User: Which surface of the KaiC-like domain-containing protein from Thermococcus does this minibinder cover?

Target: MEMTKEMLFEIIDKTPFGDLVLIEDETSYGSAIATYVFVRYAREKGLKIMIDDNLDTLFLIKKQLEFLGVQEDFSDILVIKTGGKMDVGRVVGRIPLETEPVIYLSRYESMANEVFSKGKYMNIVLGLERLFAFLQEPIEFYTVISSIQGFLGNKSRKAFYIIDKNIVSNLKFNPIPELEEIATTVVHIKGKYGRGKIIFEKTPFIELLGKGFEVSLERVLQW

Starting binder: SIRALFDRYWPVIRMLLSRHYDVDEFEAIYRNGSDEDLRALLAFAIDVFDKHNPELGEWFRSR

Predicted complex (target, then binder):
């Protein structure tokens, strides 16, 4: 069954504020395409966007979209950065990579809540798996997980966490089981070179559970 | 100190305990308990971690 723009936008519409959607990407361009789709959705619906950019992942996404012929500069999108050097979008907060995780939790919550106090947002979280690569102690890992769980049910956001699953297998602490526990929806993106499949592994919508939908890069770019 | 440990790591302890228990009583102990009460709560939490999150149990025990 092929995924249409209307089907996908309806699924996003039905996803409540307060939900956390985990997107596990196994593809070369799935993260870039998902980001493009979420930005397009939010702009069409008049929904504000805030991106959590970990270790310059948004810069990589921007370059991948340029390669695909999409000129998106993210200039009107609020960004909170953790680490990295390459600013994309309207950066409104920064946390250095070396920040101790307990301090990170407090600083991130303060910055994010300042943004969220101003309305409802589509929140796109990029590159979290890269942040996990720097964690050395189990307490650090669970501190980051607890920060993420603390936002579950926050009605000021509808959150989409996009994880490069190809990186996860080499991490000292595998975040996937913990993130799947927290997430209300878990989606896999599989495939190669312009052909993809979206699978709903966990979802409050029983009609979607275990269903795979085919996605064409060329057709998504024409939406 | 035990109080300092709990002030620093309560978000983690609470989260992981909440997966198995109603944490209201533990929250009250964290907020209002003596140092002896906190040591007992930590011992209980470590036993839970040993069962479900064993690297974390070892980490807290080595503190």
């Amino acid at each position: 069954m092929e995924m249409t723009k209307e089907m996908l936008f309806e699924i996003i519409d039905k996803t409540p504020f307060g939900d956390l959607v985990l997107i596990e990407d196994e593809t070369s361009y799935g993260s870039a395409i998902a980001t493009y789709v979420f930005v397009r959705y939010a702009r069409e619906k008049g929904l504000k966007i805030m991106i959590d950019d970990n270790l310059d992942t948004l810069f990589l996404i921007k370059k991948q979209l340029e390669f695909l012929g999409v000129q998106e500069d993210f200039s009107d999108i609020l960004v909170i950065k953790t680490g990295g050097k390459m600013d994309v979008g309207r950066v409104v907060g920064r946390i250095p990579l070396e920040t101790e995780p307990v301090i990170y939790l407090s600083r991130y919550e303060s910055m994010a809540n300042e943004v969220f106090s101003k309305g409802k947002y589509m929140n796109i979280v990029l590159g979290l798996e890269r942040l996990f690569a720097f964690l050395q102690e189990p307490i650090e890992f669970y501190t980051v997980i607890s920060s993420i769980q603390g936002f579950l049910g926050n009605k000021s956001r509808k959150a989409f966490y996009i994880i490069d699953k190809n990186i996860v297998s080499n991490l000292k602490f595998n975040p996937i089981p913990e993130l799947e526990e927290i997430a209300t929806t878990v989606v896999h993106i599989k495939g190669k070179y312009g052909r993809g499949k979206i699978i709903f592994e966990k979802t409050p919508f029983i009609e979607l559970l275990g269903k795979g939908f085919e996605v064409s890069l060329e057709r998504v770019l024409q939406w | 100190s035990i109080r300092a440990l709990f002030d620093r790591y309560w978000p983690v302890i609470r989260m992981l305990l909440s997966r198995h228990y109603d944490v209201d009583e533990f929250e009250a102990i964290y907020r209002n308990g003596s140092d002896e009460d906190l040591r007992a709560l930590l011992a209980f939490a470590i036993d839970v971690f040993d069962k479900h999150n064993p690297e974390l149990g070892e980490w807290f025990r080595s503190r």

Expert: A mostly helical one. The binder's first and fourth helices cover a hydrophobic patch formed by the target's P138, I139 and Y142, with the polar S146 and Q149 nearby and the acidic E100, E178 and E181 at the edges. Residues numbered 100 or above are the target's, and lower numbers are the binder's. All structures and outcomes here are computed, not measured.

User: The binder's loop residue N53 rests on Y142 and hydrogen-bonds to it. Tell me if N to K at position 53 compromises binding.

Expert: No, predicted binding is about the same. K53 still rests on Y142 but trades the hydrogen bond for a salt bridge to E178. E55 gains a hydrogen bond to Y142, while L16 loses touch with it. Gains and losses may cancel, and the starting design stays.

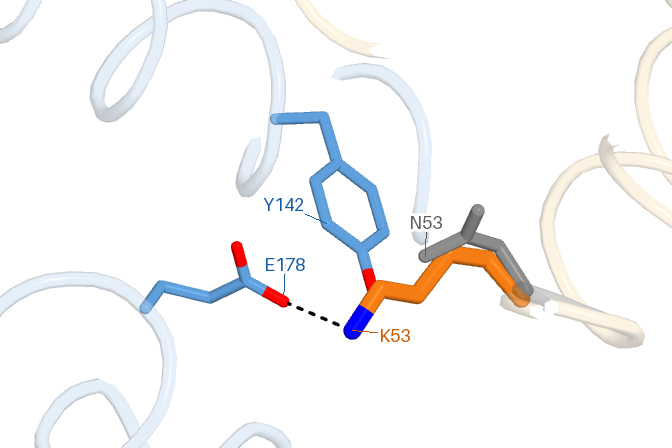
N to K at position 53 near Y142 and E178, with the old side chain gray, the new one orange and target residues blue. Throughout, dashed lines are the polar contacts of just the one model drawn; the discussion ignores those that don't recur across predictions.

User: P11, in the first helix, only grazes S146. Does P to F at position 11 improve binding?

Expert: Yes, a predicted improvement, making this the best design so far. F11 lies against L105, S146 and S147. M15 and S18 gain hydrogen bonds to Q149, and N53 gains one to E178. The ring probably buries surface that proline cannot reach, and removing proline may also steady the helix.

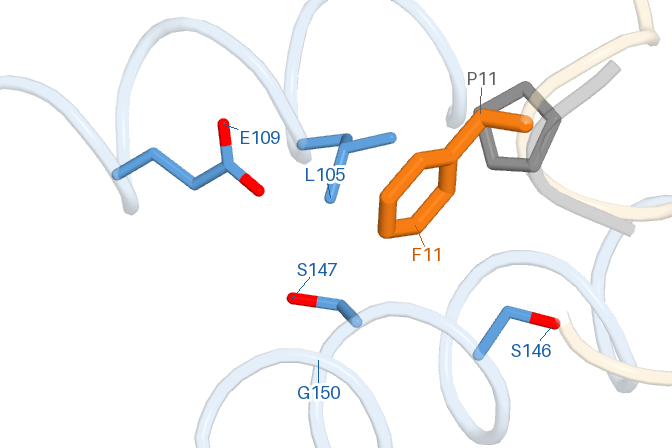
P to F at position 11, with the target's L105, S146 and S147.

User: F11 covers that patch, M15 touches S146 and Q149, and N53 touches Y142 and E178. Would a mutant with F to L at position 11, M to L at 15 and N to M at 53 be a stronger or weaker candidate?

Expert: Much weaker, the prediction suggests. L11 reaches only L105, L15 shifts toward G150, and M53 cannot hydrogen-bond to E178. V12 also loses I139 and Y142. Reduced coverage may explain it, but no single substitution can be blamed.

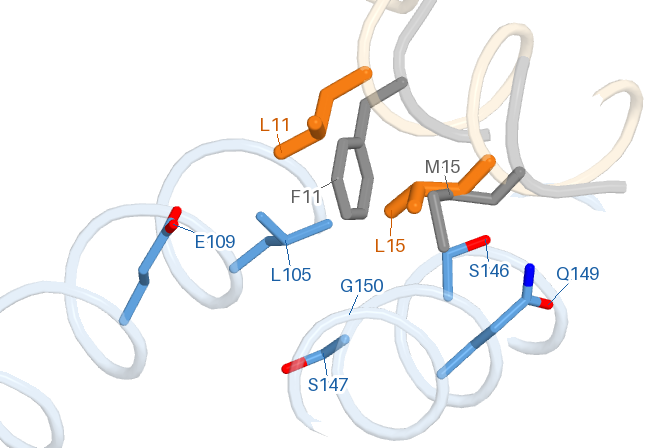
M to L at position 15 and F to L at 11, near the target's L105, S146 and G150.

User: Besides F11's patch, V12 touches I139, Y142 and T143, and F60 touches I139. What happens with F to M at position 11, V to T at 12 and F to Y at 60?

Expert: Predicted binding falls sharply, and no reliable bound arrangement emerges. Losing a ring while adding two hydroxyls beside hydrophobic surface could be costly, though there are no contacts to confirm that.

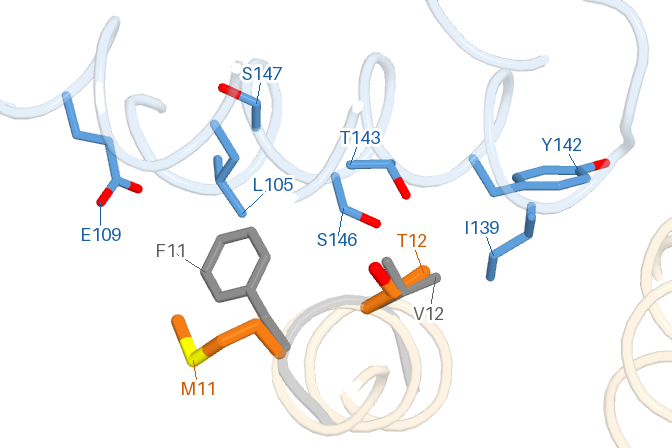
V to T at position 12 and F to M at 11, overlaid on the earlier pose near the target's L105, I139 and Y142.

User: M15 lies against S146 and Q149, with a backbone hydrogen bond to the latter. Is M to E at position 15 going to bind worse?

Expert: Yes, far worse in the prediction. The mutant cannot be placed confidently on the target, so contacts offer no explanation. M15 stays.

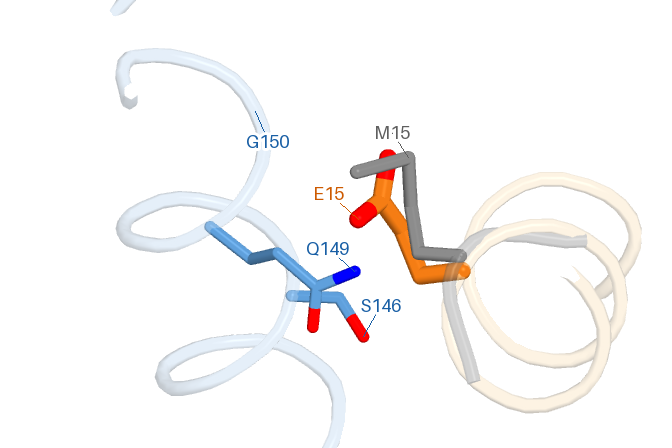
M to E at position 15, overlaid on the earlier pose beside the target's S146, Q149 and G150.

User: R8 forms a salt bridge with E100, M15 sits by S146 and Q149, and E55 touches P138 and F173. R to E at position 8, M to Q at 15 and E to K at 55: good idea or bad for binding?

Expert: Bad, with a steep predicted drop and no dependable pose. E8 would face the like-charged E100, a plausible penalty that cannot be separated from the other substitutions.

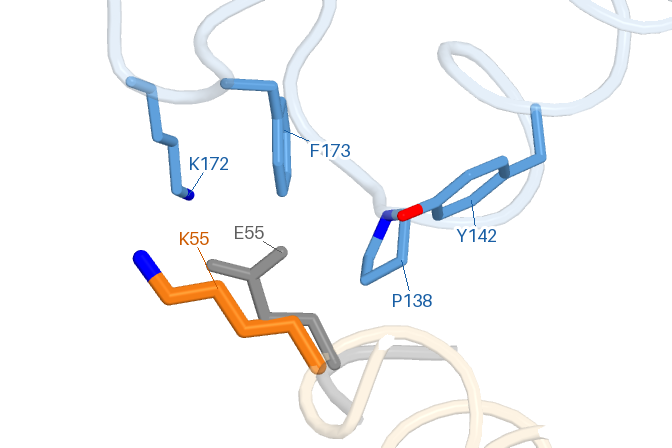
E to K at position 55, overlaid on the earlier pose near the target's P138, K172 and F173.

User: F11 meets L105 and both serines, S18 hydrogen-bonds to Q149, and L56 covers P138, I139 and Y142. Tell me if F to Y at position 11, S to T at 18 and L to F at 56 compromise binding.

Expert: Yes, predicted binding is severely compromised, and how the mutant would dock is unclear. All three side chains grow, so crowding is possible, but the cause is unresolved.

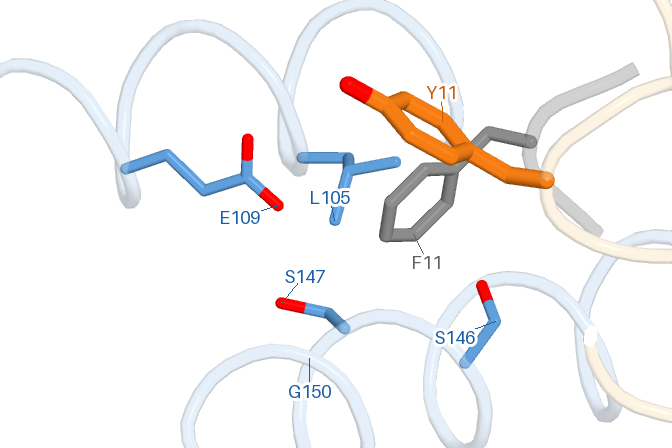
F to Y at position 11, with the target's L105, S146 and S147.

User: With F11 present, N53 touches Y142 and hydrogen-bonds to E178. Does N to K at position 53 represent an improvement here?

Expert: Yes, a predicted improvement, and it becomes the best design so far. K53 keeps Y142 and forms a salt bridge with E178. R19 adds a salt bridge to E181, and E55 a hydrogen bond to Y142. Lysine suits this acidic edge, yet earlier it made no difference. Perhaps F11 seats the binder so that the charge pays off.

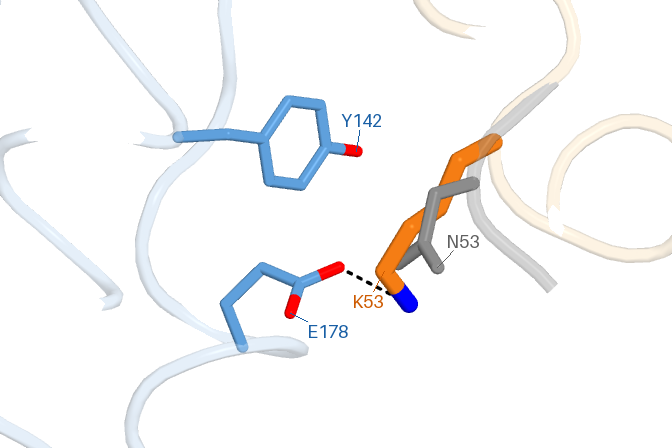
N to K at position 53, beside the target's Y142 and E178.

User: L16 rests against Y142. Would L to V at position 16 make a stronger or weaker candidate?

Expert: It is predicted to be much weaker. V16 makes no lasting target contact, and M15 now touches Y142 and I145. Valine is probably too short to reach the ring, and it is less suited to helices.

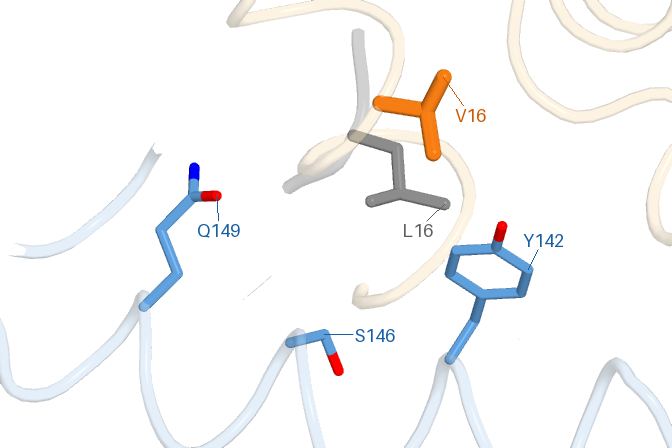
L to V at position 16, near the target's Y142, S146 and Q149.

User: S18 hydrogen-bonds to Q149, K51 has no stable target contact, and E55 touches P138, Y142 and F173, hydrogen-bonding to Y142. What happens with S to G at position 18, K to E at 51 and E to D at 55?

Expert: Predicted binding stays put, so the mutant is not kept. G18 and E51 make no lasting contact, and D55 keeps only P138. The lost hydrogen bonds seem dispensable, unless the substitutions offset one another.

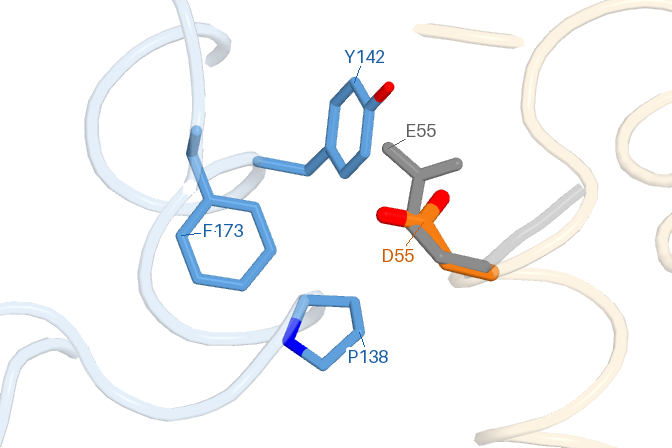
E to D at position 55, near the target's P138, Y142 and F173.

User: M15 still touches S146 and Q149, now with K53 present. Is M to E at position 15 going to bind worse?

Expert: No, about equally in the prediction, and M15 stays. E15 keeps S146 and the backbone hydrogen bond, and adds another hydrogen bond to Q149. This substitution was very damaging alongside N53, so the extra positive charge of K53 may help accommodate an acid on this acidic target.

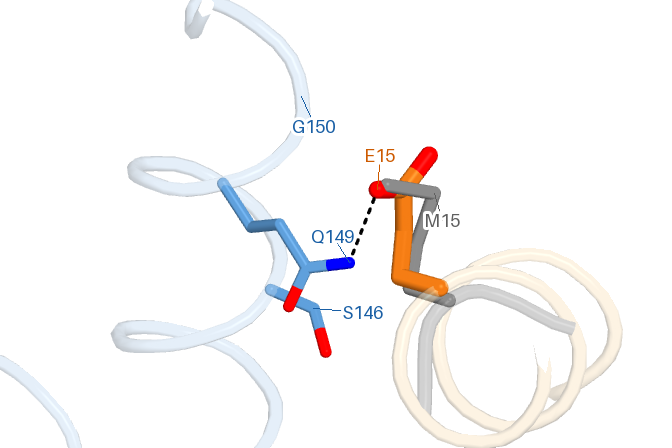
M to E at position 15, beside the target's S146, Q149 and G150.

User: Back to L16, which leans on Y142. L to G at position 16: good idea or bad?

Expert: Bad, as predicted affinity plunges. G16 has no lasting contact. M15 picks up Y142 and I145 but loses its backbone hydrogen bond, and L56 loses P138. As with valine, a gap beside Y142 is the likely trouble, and glycine may also loosen the helix.

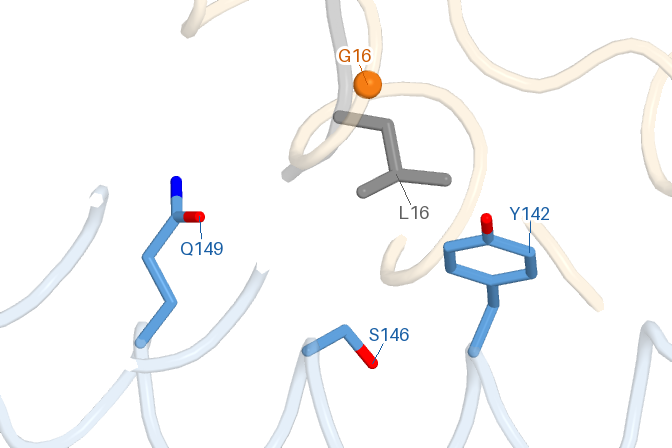
L to G at position 16, near the target's Y142, S146 and Q149.

User: M15 meets S146 and Q149, E55 meets P138, Y142 and F173, and G57 has no stable target contact. Tell me if M to E at position 15, E to D at 55 and G to A at 57 compromise binding.

Expert: They don't. They strengthen predicted binding, giving a new best design so far. E15 adds its hydrogen bond to Q149, D55 touches only P138, and Y9 gains contact with V102. A57 has no lasting target contact but may stabilize the fourth helix. The other two substitutions appeared in neutral mutants, yet A57 is never tested alone, so credit goes to the combination.

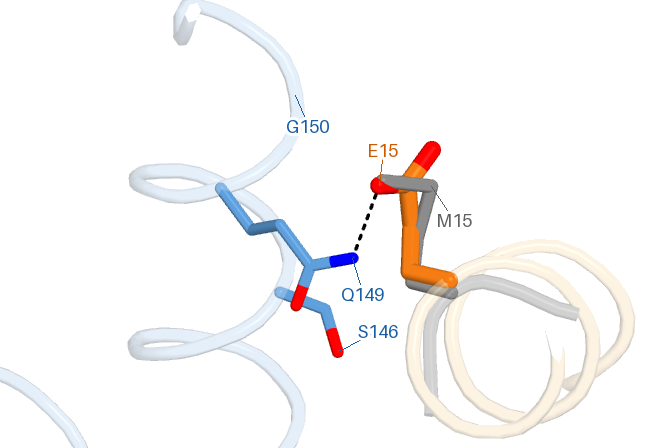
M to E at position 15, with the target's S146, Q149 and G150.

User: F11 covers L105 and the serines, R19 hydrogen-bonds to Q149 and pairs with E178 and E181, and W59 covers P138 and I139. Do F to P at position 11, R to K at 19 and W to Y at 59 improve binding?

Expert: No, a large predicted regression. P11 merely brushes L105, and K19 touches Q149 and E181 without the hydrogen bond or either salt bridge. Y59 keeps both partners. Arginine's broad charged group probably links several residues in a way lysine cannot, though the effects are confounded.

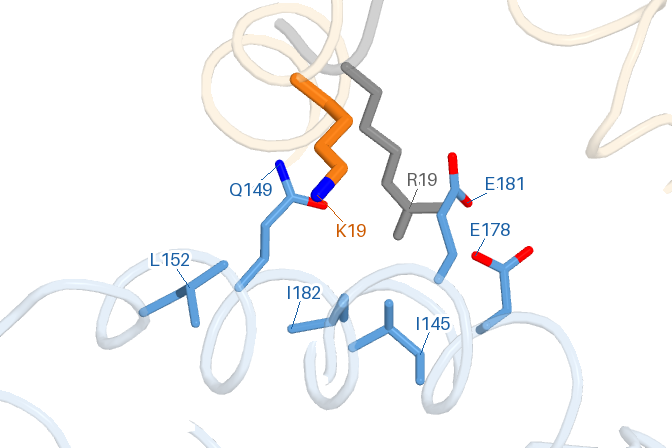
R to K at position 19, near the target's Q149, E178 and E181.

User: With L16 against Y142, would L to F at position 16 be stronger or weaker?

Expert: Weaker, according to the prediction. F16 touches Y142, I145 and S146, but L56 loses P138. The ring may nudge the fourth helix out of place, so touching more need not mean fitting better.

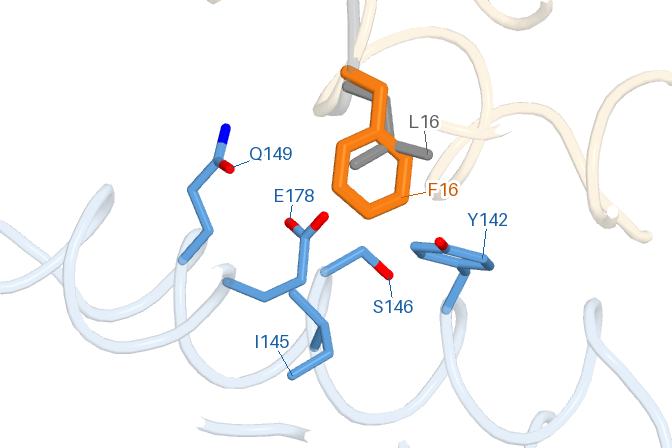
L to F at position 16, beside the target's Y142, I145 and S146.

User: F11 spans L105 and the serines, E15 meets S146 and Q149, and L56 covers P138, I139 and Y142. What happens with F to I at position 11, E to Q at 15 and L to F at 56?

Expert: Predicted binding goes down sharply. I11 reaches only L105, Q15 gains a hydrogen bond to the backbone of S146, and F56 keeps leucine's partners. K53 gains a salt bridge to E181, but Y9, D55 and F60 each lose a contact. A smaller residue at 11 and a bulkier one at 56 may together unsettle the fit.

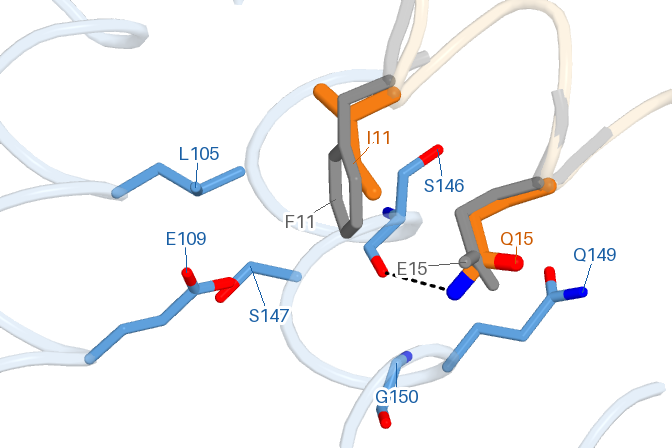
E to Q at position 15 and F to I at 11, near the target's L105, S146 and Q149.

User: F11 lies on L105, S146 and S147. Is F to P at position 11 alone going to bind worse?

Expert: Yes, worse in the prediction. P11 holds no lasting contact, which supports a real contribution from phenylalanine. The drop is smaller than when positions 19 and 59 also change, so that pair probably matters too.

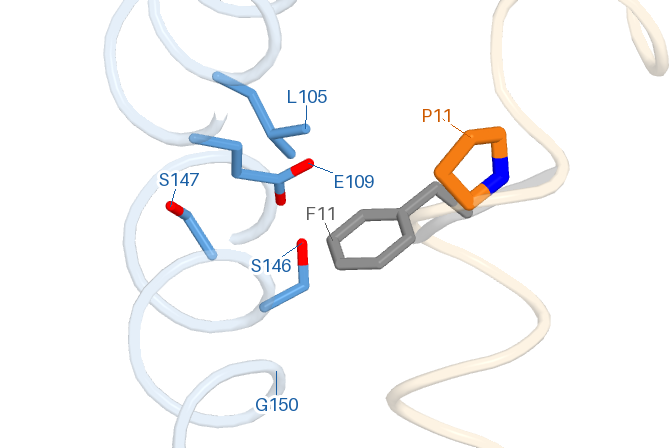
F to P at position 11, with the target's L105, S146 and S147.

User: Which design is best overall, and what does this target want?

Expert: The best carries P to F at position 11, M to E at 15, N to K at 53, E to D at 55 and G to A at 57. It is predicted to bind far better than the start, with a confidently modelled interface.

Final binder: SIRALFDRYWFVIRELLSRHYDVDEFEAIYRNGSDEDLRALLAFAIDVFDKHKPDLAEWFRSR

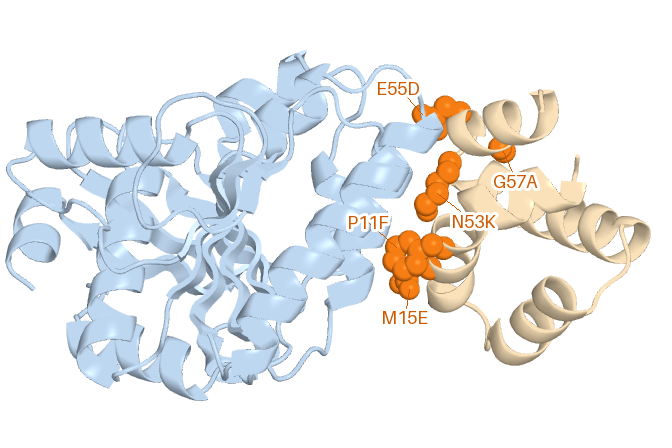
The final complex, with the target pale blue, the binder pale orange and side chains that differ from the start as orange spheres.

The predictions favor a hydrophobic center, with the binder's Y9, V12, L16, L56, W59 and F60 covering the target's P138, I139 and Y142. Position 16 prefers leucine to the smaller and larger residues tried. Position 11 favors phenylalanine against L105, S146 and S147, although replacements other than proline appear only in combinations.

At the acidic edges they favor positive charges: R8 by E100, R19 by E178 and E181, and K53 by E178. Near Q149, glutamate at 15 is tolerated once K53 is present, while positions 18 and 55 seem to accept smaller residues.

They argue against proline at 11, resizing L16 and, more tentatively, disturbing either arginine or adding bulk at 56. They also warn against judging a substitution on one background, since the effects at 15 and 53 depend on the rest of the binder.